The target is the response regulator receiver domain protein from Bacteriovorax sp. BSW11_IV.

Target sequence: MRQGPALMKKIYFIERDRFLREFYEGFGKKYGVECYTDDSGIESTYIIKDMAPDVISLDVKTAIEVGLDEMMNVLNEEVISQIPVVLIQNPDEDLPEVLAKRAKKVLVRPLAIERLIDDLLE

Starting nanobody, numbered sequentially along its chain: QVKLEESGGGLVQAGGSLRLSCAASGSLSSLRSVGWFRQAPGKEREFVADILIKYQYLYYADSVKGRFTIYRDNYKNTVYLQMNSLKPEDTAVYYCNAIDRVTGQNYWGQGTQVTVSS

Predicted starting complex, target first:
Amino acid sequence: MRQGPALMKKIYFIERDRFLREFYEGFGKKYGVECYTDDSGIESTYIIKDMAPDVISLDVKTAIEVGLDEMMNVLNEEVISQIPVVLIQNPDEDLPEVLAKRAKKVLVRPLAIERLIDDLLE
Amino acid sequence: QVKLEESGGGLVQAGGSLRLSCAASGSLSSLRSVGWFRQAPGKEREFVADILIKYQYLYYADSVKGRFTIYRDNYKNTVYLQMNSLKPEDTAVYYCNAIDRVTGQNYWGQGTQVTVSS
Repeated sequence: MRQGPALMKKIYFIERDRFLREFYEGFGKKYGVECYTDDSGIESTYIIKDMAPDVISLDVKTAIEVGLDEMMNVLNEEVISQIPVVLIQNPDEDLPEVLAKRAKKVLVRPLAIERLIDDLLE
Repeated sequence: QVKLEESGGGLVQAGGSLRLSCAASGSLSSLRSVGWFRQAPGKEREFVADILIKYQYLYYADSVKGRFTIYRDNYKNTVYLQMNSLKPEDTAVYYCNAIDRVTGQNYWGQGTQVTVSS
């Protein structure tokens, strides 16, 4: 019996690397979560609001490459600002303060995939 | 062509630990992934653990989660498999596998025997 959409956890990944987006999409079915991916997030405000994800997973390198001002405009939009953001970064990356203040927490690679889903949702 | 040399196998009592090493002949940065498979006598080879080198994501088979840890040492161009709380069912030949980042070619080591006695 399928649970309704409001009971299934939804994760919205913002990640510019195509391999990683495909990788994340493959995890959703395996771990019983609904995973969406987006290469920038910039033109996706309406999609994010409609989907109402439980958490936004934001790759720090992606946010910088897209543009921090543009990214923060999306993340601080009235409805989206209520959605927790978890940052994913590499150990040698600087973390912009504006992202750190908006985020619920920061996950630093290397990360075990089977723990990633739990760490994002907790 | 990348060569993989495994080491660290041996005989250990149940509950014990071993650390396997897979030394690559070149830089780990030339590899997409490095991981471990194992094969017990009369059984099919099964996946154990993998690390995506560029992306630094780790993946484990369900049977080893919480007991095995895969990690790397870029200075030595080596990937390790720390195996804790070993069980007799972990007995197998363990093979290092790497995938070339550019070509997707698989490289395999010769294998190292792990034997866990009760």

Nothing here has been measured in the laboratory; the structures and all changes in binding are computed predictions.

Round 1 makes the substitution Y55F in the binder's CDR2 loop, and it scores below the starting design. Y55 lies against the target's D17, F19 and L20 and forms a hydrogen bond to D17. Phenylalanine keeps the ring but lacks the hydroxyl, and the variant has no reliable binding pose. Loss of that hydrogen bond may matter in this sequence context.

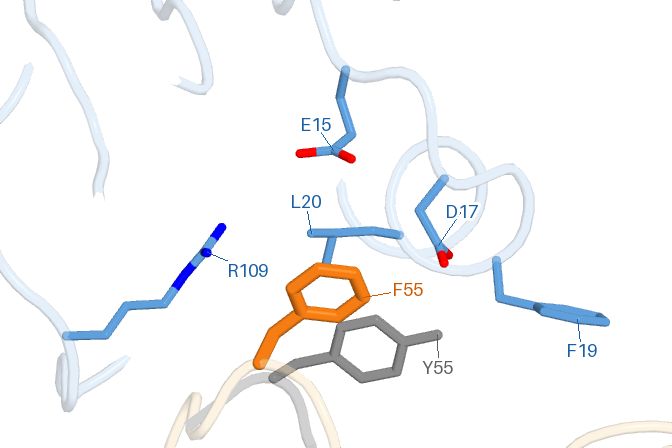
Y55F near the target's D17, F19 and L20, with the old side chain in gray, the new one in orange and target residues in blue. Each close-up shows one of several predicted models, with close polar atoms joined by dashes; a bond that most other predictions lack is treated as absent in the text.

Round 2 pairs Y55F with L52I, also in CDR2, for a predicted loss. The binder's L52 only grazes the target's F19, and isoleucine moves its branch closer to the backbone. The complex is again uncertain, so this change does not compensate for Y55F.

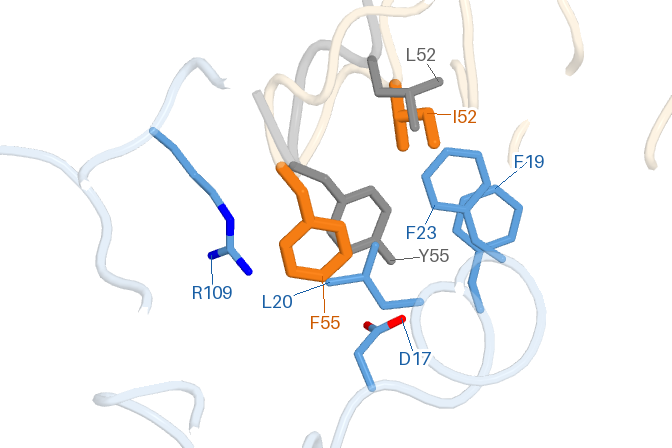
Y55F and L52I beside the target's D17, F19, L20 and F23.

L52I is tried alone in round 3 and is expected to hurt. Even with Y55 intact, the binder cannot be placed with confidence. The faint contact between L52 and the target's F19 hardly explains this; the shape of the side chain may matter to the loop itself.

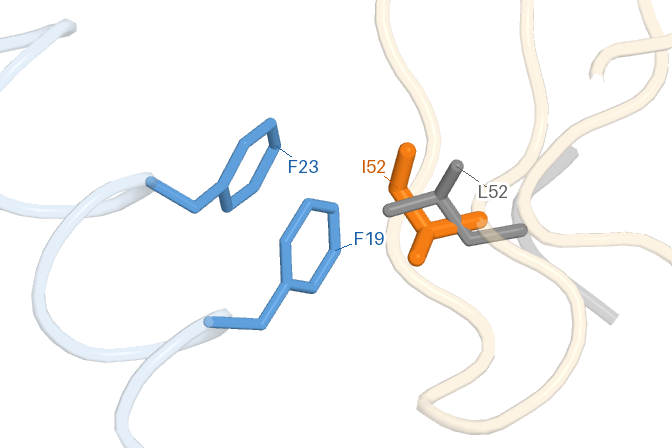
L52I with the target's F19 and F23.

In round 4, Y55E and Y59P together are predicted to destabilize the complex. Glutamate replaces a ring with a negative charge at the position next to the target's acidic D17. The binder's Y59, in CDR2, only brushes the target's K30, I113 and E114, but proline restricts the backbone and removes its amide hydrogen. Either change could account for the lack of a dependable pose.

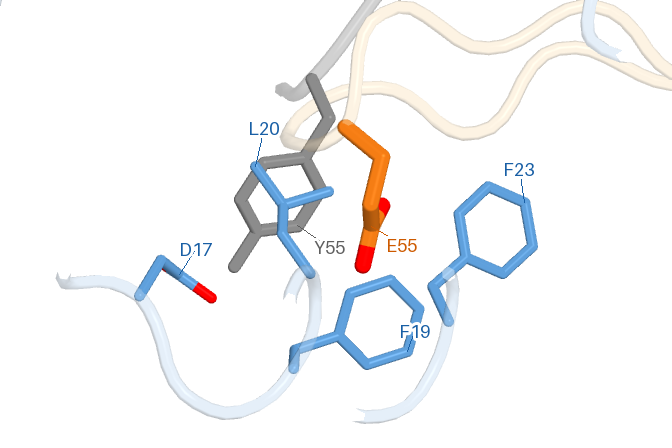
Y55E, overlaid on the earlier pose, near the target's D17, F19 and L20.

Round 5 combines Y55L with L58Q, and the variant is predicted to bind more weakly. The binder's L58, another CDR2 residue, rests on the target's P110 and L111, while its backbone hydrogen-bonds to the backbones of L111 and I113. Glutamine is more polar than these neighbours would seem to favor, and leucine at 55 gives up both ring and hydroxyl. No clear pose emerges, and the two effects cannot be separated.

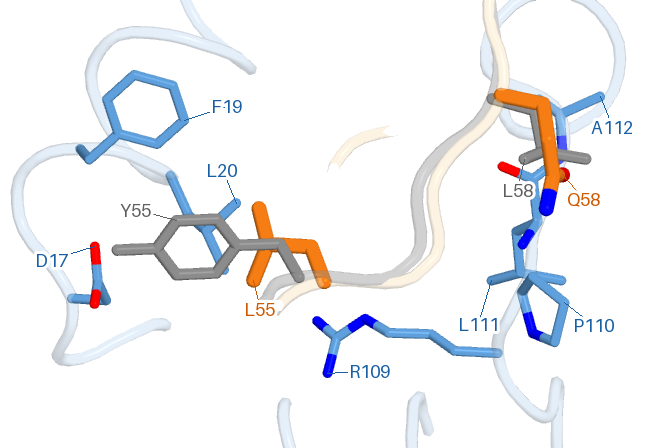
Y55L and L58Q on the earlier pose, with the target's D17, F19, P110 and L111.

L52Y, in round 6, scores below the starting design. A larger aromatic residue might in principle extend the light contact with the target's F19, but the model finds no convincing arrangement. With both isoleucine and tyrosine faring poorly, position 52 appears sensitive to shape.

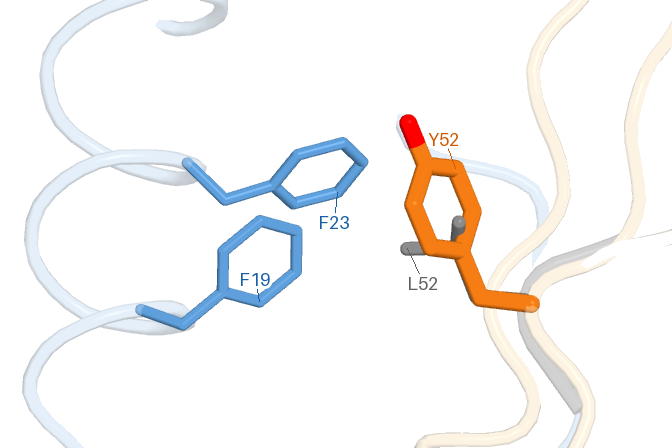
L52Y beside the target's F19 and F23.

Round 7 introduces K54S and Y57R in CDR2, giving a predicted loss. The binder's K54 has only marginal contact with the target's D17. Y57, by contrast, nestles among the target's L20, F23, Y24, R109, L111, I113 and L116, with hydrogen bonds to Y24 and R109. Tyrosine suits such a site, offering a ring for the nonpolar walls and a hydroxyl for polar partners. The variant's pose is unresolved, plausibly because arginine brings a positive charge into this pocket, though K54S may contribute.

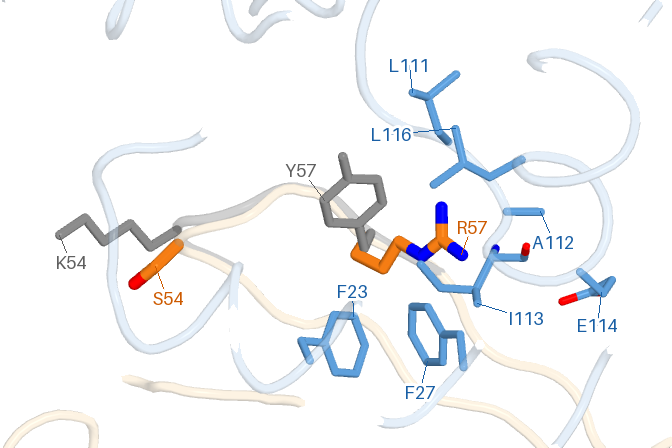
Y57R and K54S, overlaid on the earlier pose, with the target's F23, L111, I113 and L116.

Round 8 combines Y55F with Y59L and yields a large predicted gain. F55 still lies against the target's D17, F19 and L20; the hydrogen bond to D17 is gone, but a backbone hydrogen bond to the target's R109 appears. L59 now presses against the target's F23, a natural partner for a nonpolar side chain. Elsewhere, the binder's K54 forms a salt bridge with the target's D17, and framework residue K65 forms one with the target's E114, although the binder's D62 also comes near that like-charged glutamate.

Because Y55F alone scores below the start, Y59L evidently makes the difference when F55 is present, perhaps by letting the loop settle more closely. Y59L is not tested alone, so it may depend on F55 in turn. Both substitutions are carried forward in the best design so far.

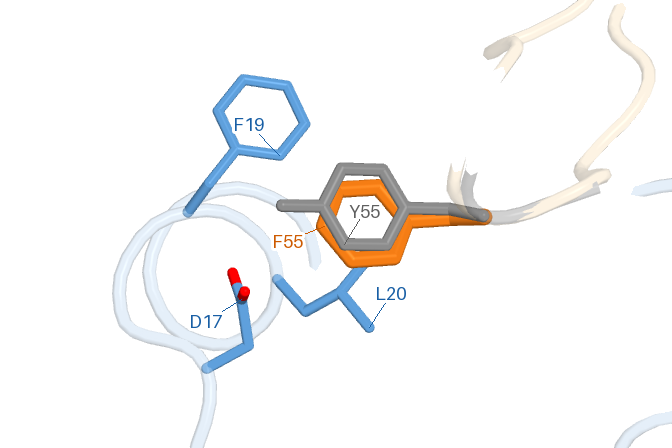
Y55F against the target's D17, F19 and L20.

In round 9, F55Y and Y57R score far below the best design so far. The first restores the original tyrosine beside the target's D17, while the second again takes the ring out of the pocket around the target's F23, Y24 and L111. No trustworthy pose remains. Y57R is common to this round and round 7, which makes it a suspect without isolating it.

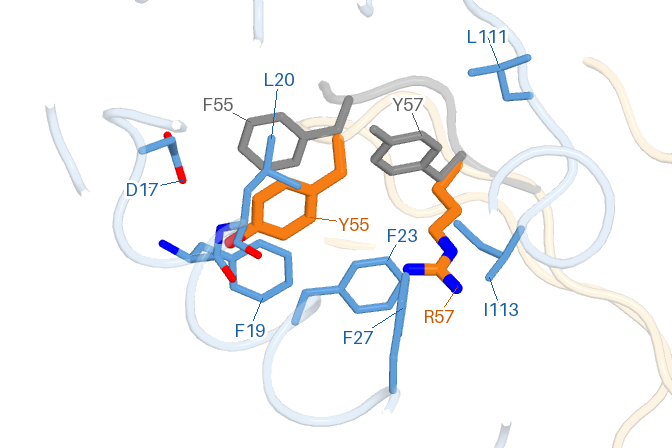
Y57R and F55Y on the earlier pose, near the target's D17, F19, F23 and L111.

Round 10 tries R32N in CDR1 with L58V, and the pair is expected to hurt greatly. The binder's R32 leans on the target's F19, a contact that the shorter asparagine may be unable to reach. Valine likewise has less reach than leucine toward the target's P110 and L111. The binding geometry becomes uncertain, and either shortening could be responsible.

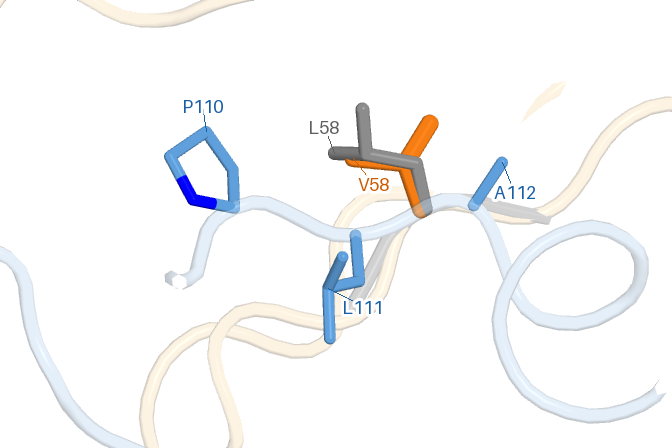
L58V, overlaid on the earlier pose, beside the target's P110, L111 and A112.

Round 11 tests L58T alone, with a large predicted loss. Threonine could in principle make the same backbone hydrogen bonds to the target's L111 and I113, yet the model no longer settles on a pose. It is shorter and more polar than leucine, which suggests that side-chain packing on the target's P110 and L111 helps hold the backbone pairing in place.

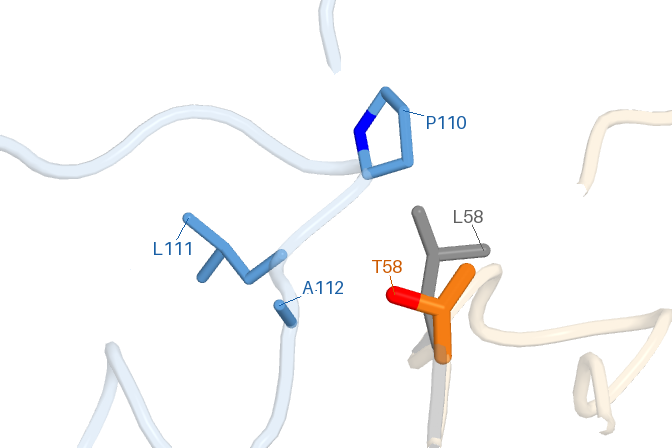
L58T with the target's P110, L111 and A112.

L58T returns with L59E in round 12, and this variant is predicted to bind much more weakly than the best design so far. Glutamate puts a charge where L59 meets the nonpolar ring of the target's F23. The pose is again undefined, but L58T does that on its own, so little can be concluded about L59E.

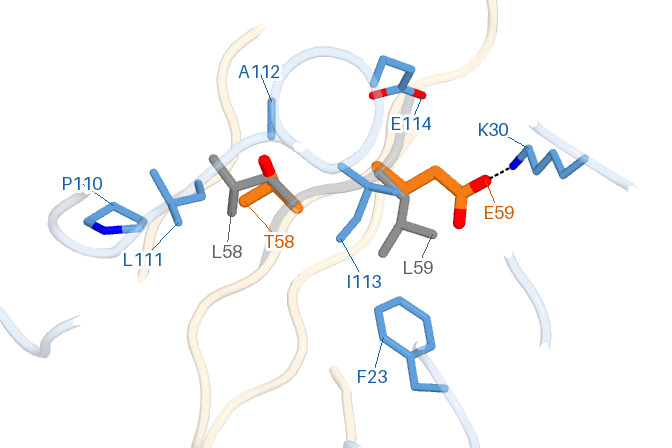
L58T and L59E among the target's F23, P110, L111 and E114.

Round 13 brings F55I and Y57D, which are predicted to destabilize the complex severely. Isoleucine lacks the flat face that F55 presents to the target's F19 and L20. Aspartate might seem a partner for the target's R109, but it is too small to fill the largely nonpolar pocket of Y57. With both rings removed, the binder has no well-defined placement.

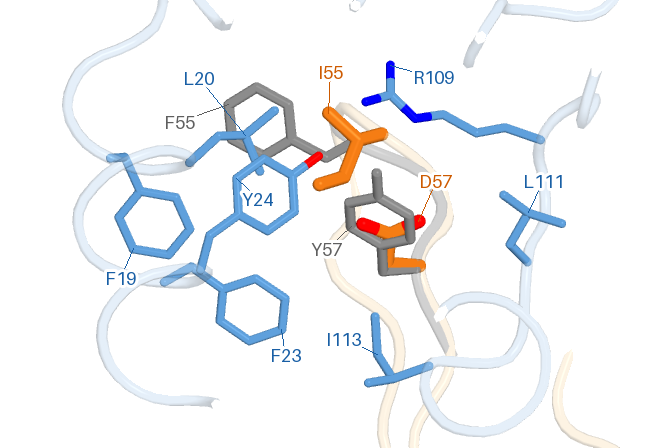
Y57D and F55I on the earlier pose, with the target's F19, L20, Y24 and R109.

In round 14, L52D with F55L scores far below the best design so far. The binder's L52 now rests on the target's F23, where aspartate would be a poor chemical match. Leucine at 55 stays hydrophobic but may cover the target's F19 and L20 less well than a ring does. The model gives no firm pose from which to apportion the loss.

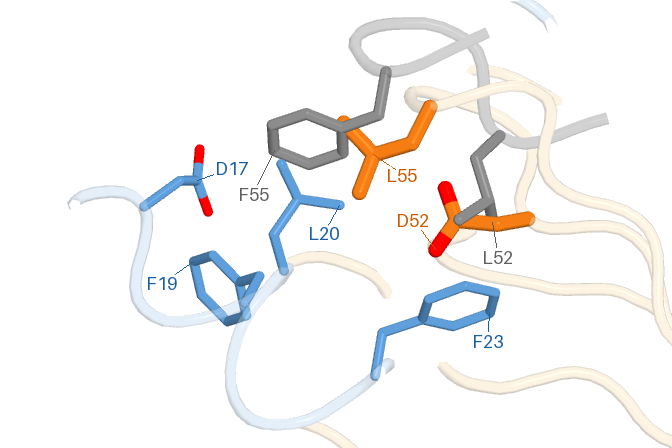
F55L and L52D near the target's D17, F19, L20 and F23.

Round 15 makes F55P and Y57V, for a large predicted loss. Proline constrains a backbone that had hydrogen-bonded to the target's R109, and valine can neither span the pocket of Y57 nor supply its side-chain hydrogen bonds. No credible complex is found. Together with round 13, this suggests that nonpolar character alone is not enough for this pair of positions.

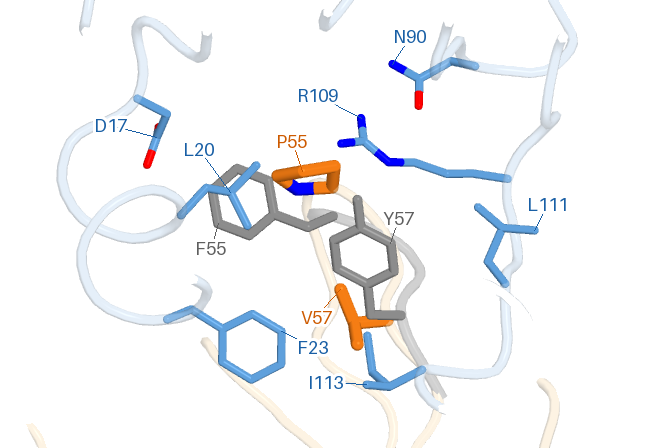
Y57V and F55P, overlaid on the earlier pose, with the target's L20, F23, R109 and L111.

Round 16 combines S29D in CDR1 with R101K in CDR3, and the result scores above the best design so far. Neither position makes a lasting contact with the target before or after. One substitution adds a negative charge and the other keeps a positive one, but the contacts do not explain the gain or show which is responsible. Both are carried forward.

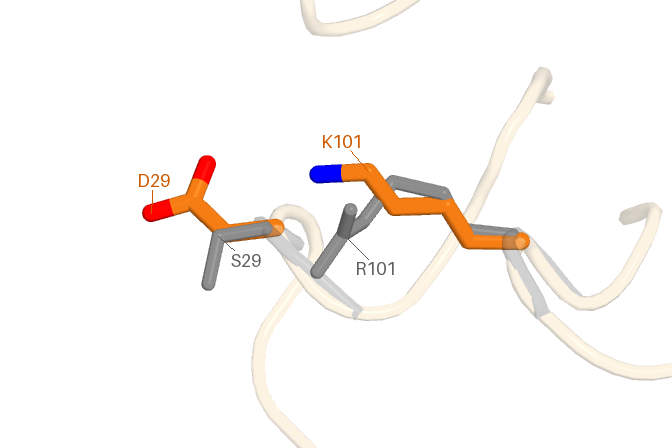
S29D and R101K, with no target residue close enough to be drawn.

In round 17, R32S and F55Y are expected to hurt considerably. Serine removes the long side chain that lies on the target's F19, and tyrosine adds back a hydroxyl near the target's D17. The binder's position becomes doubtful. Both changes echo earlier losing pairs, but neither is tested alone.

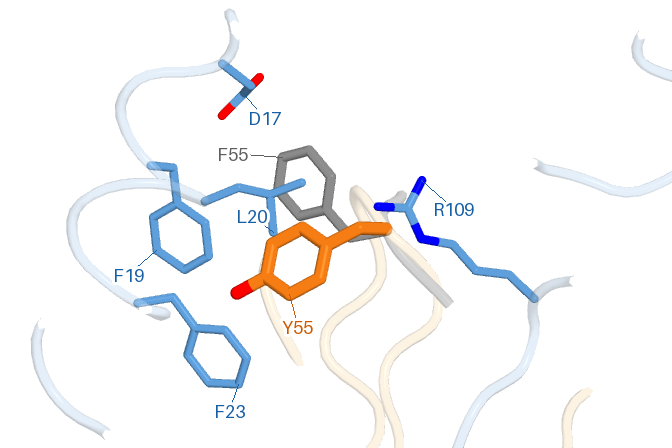
F55Y on the earlier pose, beside the target's D17, F19, L20 and R109.

Round 18 pairs Q56F with L59V in CDR2, and the variant is predicted to bind far more weakly. The binder's Q56 touches the target's P110 and shares a backbone hydrogen bond with its L111. F56 keeps both interactions and also reaches the target's N90 and R109, while V59 still meets the target's F23. The contacts therefore do not account for the loss, and touching more of the target is no guarantee of a better fit.

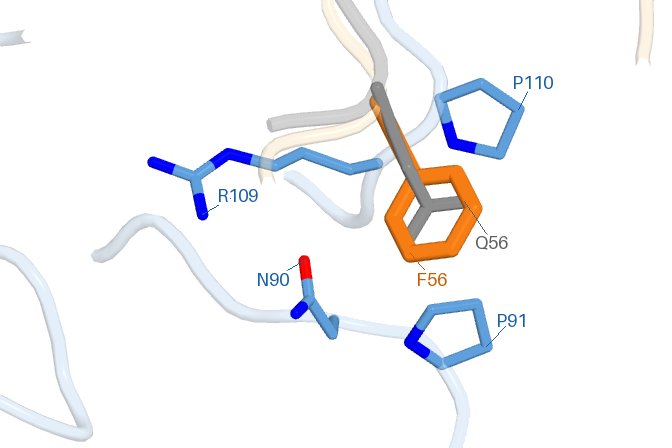
Q56F with the target's N90, P91, R109 and P110.

Round 19 makes the single substitution K54E, which is predicted to stabilize the complex. The binder's K54 had formed a salt bridge with the target's D17, and E54 instead sets a negative charge near that aspartate. Local electrostatics would suggest a penalty, so the contacts leave this gain unexplained. The salt bridge appears dispensable in the model, and K54E is kept.

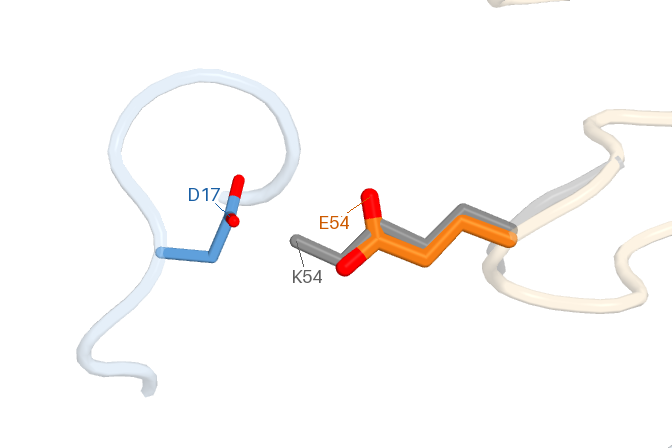
K54E beside the target's D17.

The best design overall comes from round 19 and carries S29D, K54E, Y55F, Y59L and R101K. It scores far above the starting nanobody, and its interface is predicted with confidence.

Final sequence: QVKLEESGGGLVQAGGSLRLSCAASGSLDSLRSVGWFRQAPGKEREFVADILIEFQYLLYADSVKGRFTIYRDNYKNTVYLQMNSLKPEDTAVYYCNAIDKVTGQNYWGQGTQVTVSS

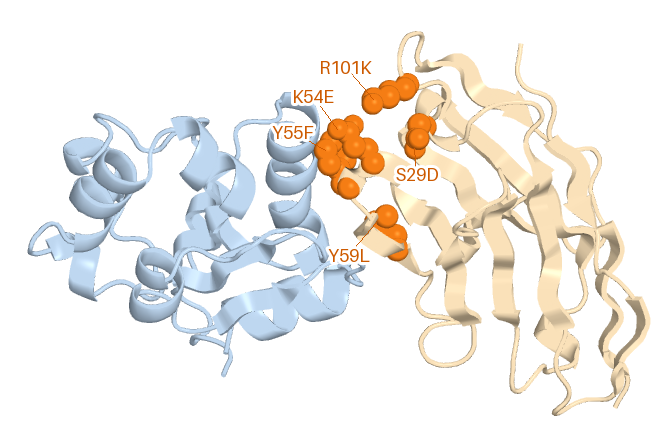
The whole final complex, with the target in pale blue, the binder in pale orange and the side chains that differ from the start as orange spheres.

For this target, the predictions favor an interface carried mainly by CDR2. Binder position 57 is best served by tyrosine, with its ring in the pocket lined by the target's L20, F23, L111, I113 and L116 and hydrogen bonds to the target's Y24 and R109, although every replacement tried came with a second substitution. The backbones of binder residues 56 and 58 pair with the target's L111 and I113, and leucine is preferred at 58 to cover the target's P110, L111 and A112. An aromatic ring at 55 lies on the target's F19 and L20, with phenylalanine favored in combination with leucine at 59. The binder's L52 and L59 meet the target's F23, and its long R32 side chain rests on F19.

The predictions argue against reshaping position 52, shortening position 58 or making it polar, and giving up the rings at 55 and 57. Variants that put charges on the nonpolar patch, prolines in CDR2, shorter residues at 32, or phenylalanine at 56 with valine at 59 also fare poorly, though only combinations were tried. Charge pairing at the rim is a less dependable guide: the model prefers glutamate to lysine at binder position 54 despite the target's D17, and tolerates the binder's D62 near the target's E114.